# A helical minibinder against the toxin CcdB

The binder covers a largely hydrophobic surface on the toxin CcdB from Alphaproteobacteria. At one end of this surface, a helix near the target's C-terminus presents leucine and phenylalanine side chains. The site continues across β-strands to a short helix bearing a methionine, an alanine and a glutamate. The 80-residue binder meets it with two helices and the loop between them.

Target sequence: MDYLAVFTLKNRPEQLVLVLSHPLMAEAGSVVAAPLLDTARFAVASTLNPVFDFGGRQVALATEQLAAIPLKELGQQVTSLEVHEYPIANAINRLFFGI

Starting binder sequence: MEEARRYIRNFIRQLREALASGKLTIQNLKANLSLVPFFIKKLEKKLAEAGGNDEEIKSLIRQLREAYAETERQLAEAES

All structures and binding changes here are computed predictions, not experimental observations. Each variant mutates the reference, meaning the best binder so far, and is compared with it.

## 1. Ser34Ala/Lys42Phe

Both mutations lie in binder helix 2. Ser34 grazes target Leu66, while Lys42 hydrogen-bonds to the backbone of target Met25 and Ser30 and rests on Ala28.

Predicted affinity rises sharply, and this variant becomes the reference. Ala34 still only grazes Leu66, whereas Phe42 gives up the hydrogen bonds and lies against target Met25 and Ala28. Covering this nonpolar patch with a ring plausibly helps, though the two mutations are not tested separately.

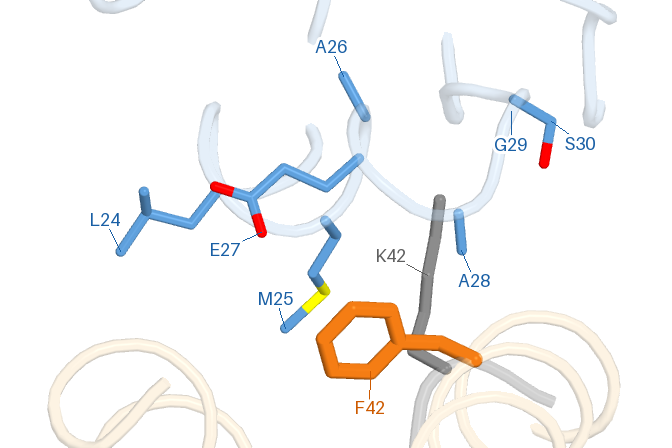
Lys42Phe beside target Met25, Ala28 and Ser30, with the old side chain in gray, the new one in orange and target residues in blue. Dashes in these pictures mark polar contacts in a single prediction; only those that persist from model to model count as bonds in the text.

## 2. Phe11Met

Phe11, in binder helix 1, sits against target Phe96 and Phe97. The variant comes out behind in the prediction. Methionine keeps only a faint contact with Phe97, and a new contact between binder Lys45 and target Glu27 does not make up the difference. The target's aromatic pair probably needs a broad partner.

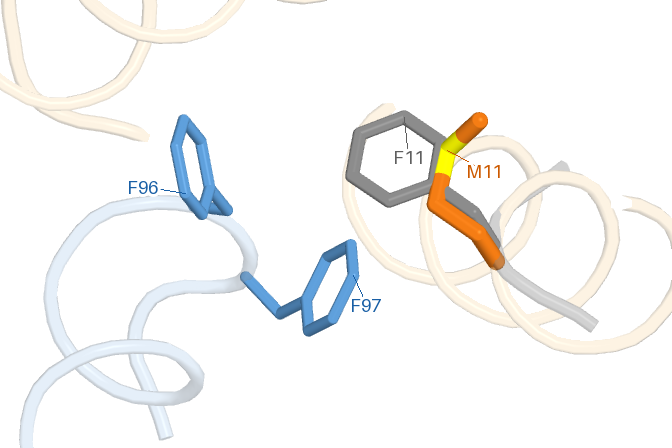
Phe11Met with target Phe96 and Phe97.

## 3. Glu3Ile

In the reference, Glu3 lies near the start of binder helix 1 and touches target Leu24. Predicted affinity is essentially unchanged, so the reference stands. Isoleucine touches the same leucine, suggesting that extra hydrophobicity offers little at this edge of the site.

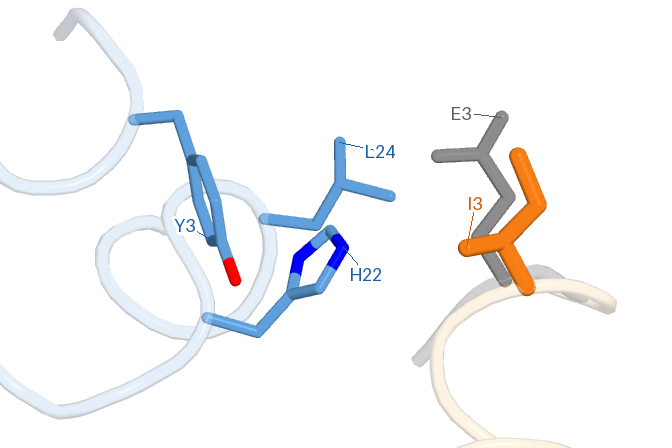
Glu3Ile near target Tyr3, His22 and Leu24.

## 4. Asn28Ile

Asn28, in binder helix 2, hydrogen-bonds to the backbone of target Arg94 and Leu95. The calculation strongly disfavors the mutation. It yields no reliable placement of the binder, so new contacts cannot be described. An isoleucine side chain cannot form these hydrogen bonds, which likely anchor the binder at the end of the target helix.

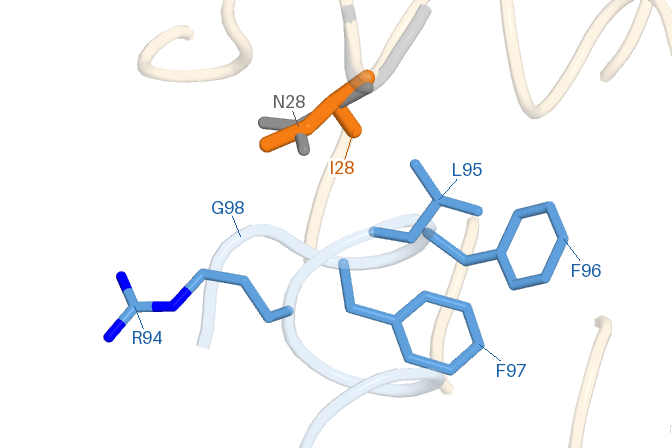
Asn28Ile with the target segment from Arg94 to Gly98.

## 5. Gln27Arg/Phe38Met

In binder helix 2, Gln27 touches target Leu95, and Phe38 nestles among target Ser21, Met25, Ser30, Val31 and Val32.

This variant is expected to be a weaker binder. Arg27 keeps Leu95 and also reaches target Leu48. Met38 retains the valines and meets target Ala68 but loses the rest of the pocket, and binder Ile8 parts from target Met25. Poorer filling of the pocket is a likely cause, although the arginine may contribute.

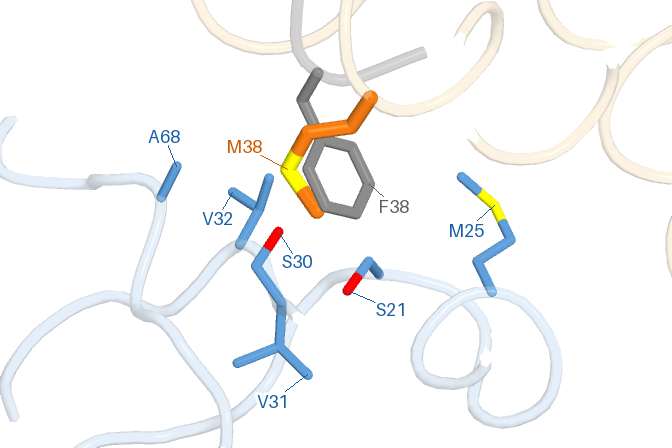
Phe38Met among target Ser21, Met25, Ser30, Val31, Val32 and Ala68.

## 6. Phe11Pro

This mutation replaces the helix 1 ring that contacts target Phe96 and Phe97. Predicted affinity falls steeply. Proline scarcely reaches Phe97, much like methionine before it. It also lacks the backbone amide hydrogen that a helix relies on, which may explain the larger penalty.

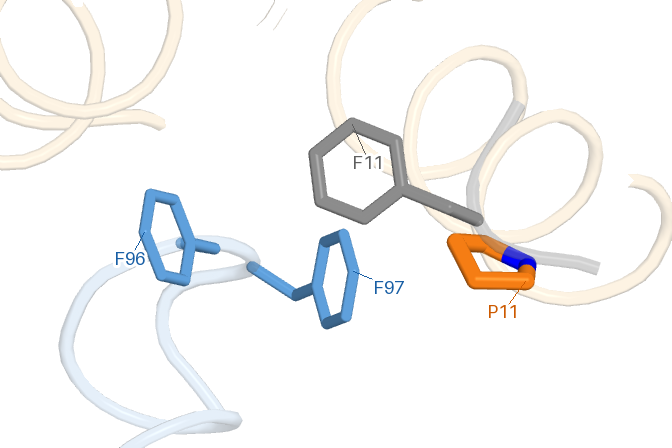
Phe11Pro opposite target Phe96 and Phe97.

## 7. Phe42Met

Binder Phe42 covers target Met25 and Ala28. With methionine in its place, the design underperforms in silico. The same target residues stay in contact, so the contacts alone do not explain the loss. A flat, rigid ring may cover the patch better than a flexible chain does.

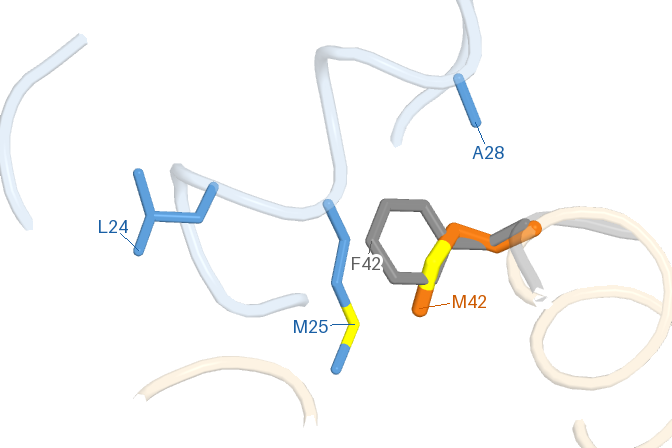
Phe42Met beside target Leu24, Met25 and Ala28.

## 8. Gln14Tyr/Leu24Asn

Binder Gln14, in helix 1, and binder Leu24, in the loop, both lean on target Phe97. The pair comes out far behind in the prediction, and the modelled complex is too uncertain to interpret. Tyrosine could crowd Phe97, or asparagine could deprive it of a nonpolar neighbor, but the effects cannot be separated.

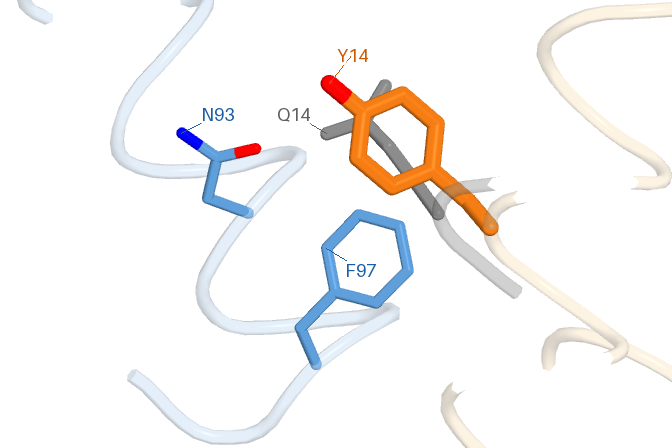
Gln14Tyr near target Asn93 and Phe97.

## 9. Leu35Met

Leu35, in binder helix 2, bridges target Val32 and Phe96 in the middle of the site. The variant is favored by the calculation and becomes the reference. Met35 keeps both partners, and binder Gln27 gains a contact with target Glu64. The unbranched chain perhaps fits more easily between the target's strand and helix.

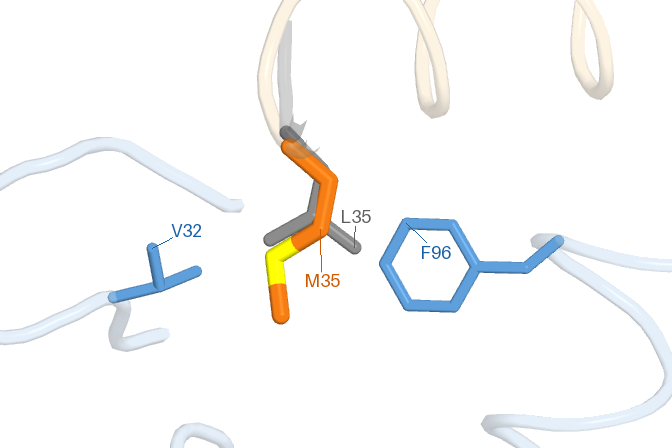
Leu35Met with target Val32 and Phe96.

## 10. Gln27Lys

Binder Gln27 now rests against target Glu64 and Leu95. The variant comes out level in the prediction and is not carried forward. Lysine has the same neighbors and forms no modelled salt bridge with Glu64, so its positive charge seems to add little.

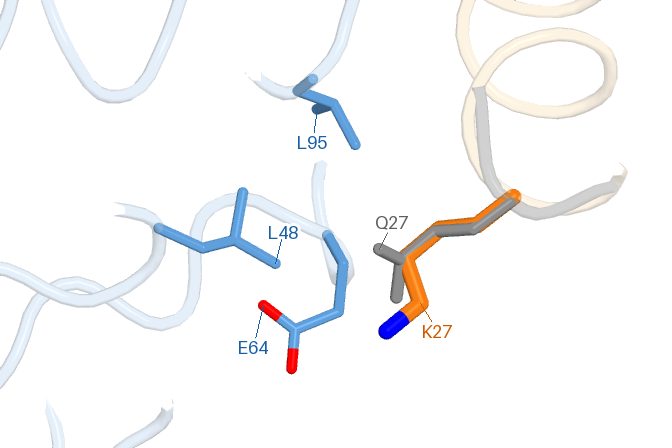
Gln27Lys near target Leu48, Glu64 and Leu95.

## 11. Asn32Val

Asn32, in binder helix 2, lies against target Phe96 and hydrogen-bonds to its backbone. Predicted affinity falls. Valine preserves the contact but cannot make the hydrogen bond, which points to that bond as the useful feature.

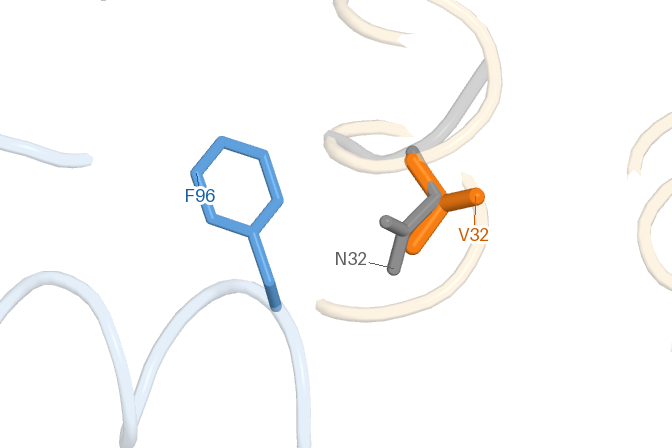
Asn32Val next to target Phe96.

## 12. Ala31Leu

The methyl group of Ala31, in binder helix 2, tucks against target Leu95 and Phe96. A much weaker binder is expected from this mutation. Leu31 touches target Glu64 and Leu95 but loses Phe96, and binder Gln27 no longer reaches Glu64. The space is probably too tight for leucine, whose bulk disturbs the surrounding fit.

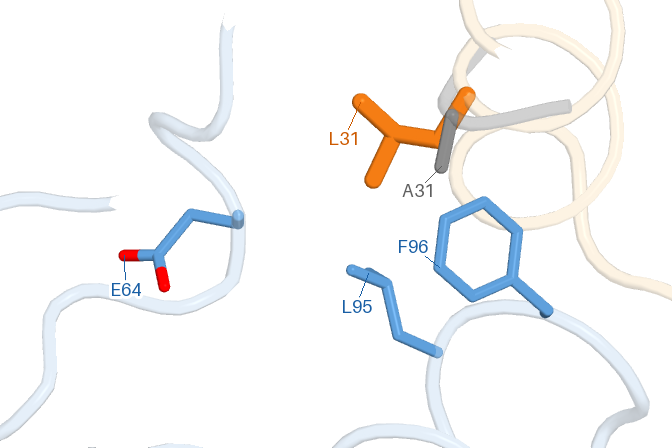
Ala31Leu with target Glu64, Leu95 and Phe96.

## 13. Gln27Ile

Isoleucine replaces the binder glutamine that contacts target Glu64 and Leu95. The calculation shows no clear preference, and the reference stays. Ile27 only brushes those residues, so close contact at this position appears to matter little.

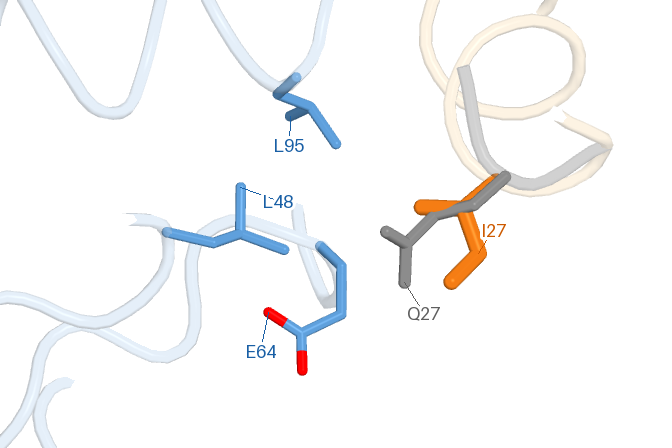
Gln27Ile beside target Leu48, Glu64 and Leu95.

## 14. Phe42Leu/Lys45Leu

In binder helix 2, Phe42 covers target Met25 and Ala28, and Lys45 also touches Ala28.

The variant underperforms by a wide margin in silico. Leu45 still meets Ala28, but Leu42 keeps only Met25. Binder Phe38 also loses target Ser21 and Val31, and binder Gln27 loses target Glu64. Removing the ring may loosen the neighboring pocket. A cost at position 42 agrees with Phe42Met, though the share due to Lys45Leu is unknown.

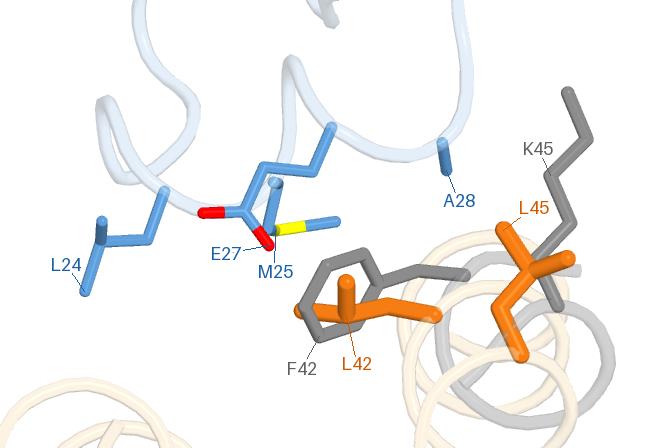
Phe42Leu/Lys45Leu with target Leu24, Met25, Glu27 and Ala28.

## 15. Asn32Ser/Phe38His

Binder Asn32 hydrogen-bonds to the backbone of target Phe96, while binder Phe38 fills the pocket lined by target Ser21, Met25, Ser30, Val31 and Val32.

The calculation disfavors the pair. Binder Ser32 loses the hydrogen bond and hardly reaches Phe96, and His38 loses both target serines. Elsewhere, binder Tyr7 gains a hydrogen bond to the backbone of target Leu20, while binder Glu3 loses one to target Tyr3. Either mutation could be responsible, since serine is shorter than asparagine and histidine is smaller and more polar than phenylalanine.

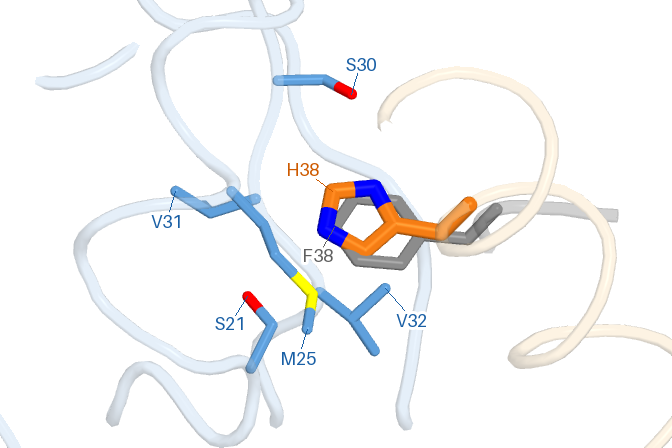
Phe38His among target Ser21, Met25, Ser30, Val31 and Val32.

## 16. Ala34Val

Ala34, in binder helix 2, makes only glancing contact with target Leu66. The variant comes out ahead in the prediction and becomes the reference. Val34 settles against target Leu66 and Ala67, and binder Ala31 now meets Leu66 too. The added methyl groups likely fill space that alanine leaves open.

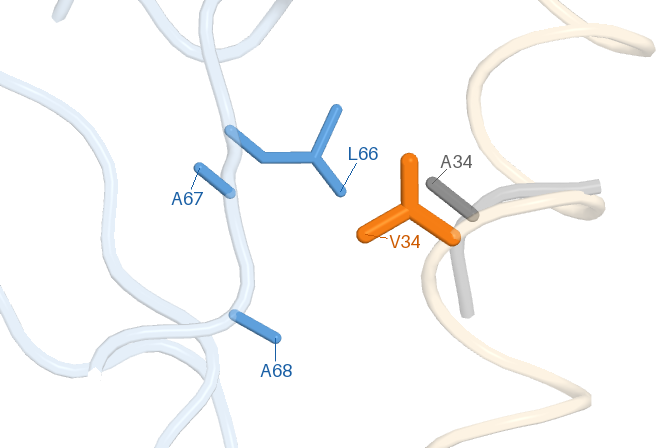
Ala34Val alongside target Leu66, Ala67 and Ala68.

## The resulting design

The best design overall is variant 16, which carries Ser34Val/Leu35Met/Lys42Phe relative to the starting binder. Its predicted affinity is far higher than at the start, and its interface is modelled with confidence.

Final binder sequence: MEEARRYIRNFIRQLREALASGKLTIQNLKANLVMVPFFIKFLEKKLAEAGGNDEEIKSLIRQLREAYAETERQLAEAES

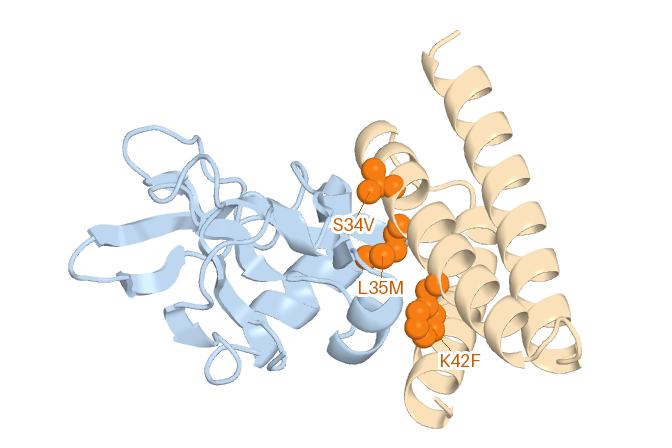
The whole final complex, with the target in pale blue, the binder in pale orange and the side chains that differ from the start as orange spheres.

## What this target wants from a binder

The predictions favor a nonpolar face on binder helix 2, with each side chain sized to its site. Phenylalanines at 38 and 42 suit the region around target Met25. Methionine at 35 spans target Val32 and Phe96, valine at 34 reaches target Leu66 and Ala67, and position 31 does best kept small. On helix 1, Phe11 partners target Phe96 and Phe97.

Polar side chains appear most useful where they meet the backbone of the target's C-terminal helix, as binder Asn28 and Asn32 do. Binder positions 3 and 27 tolerate the single mutations tried, without a predicted gain.

The calculations argue against removing those asparagines, replacing the rings at 11 or 42, putting leucine's bulk at 31 or placing proline within helix 1. They also favor keeping binder Phe38, Gln14 and Leu24, although that evidence comes only from paired mutations.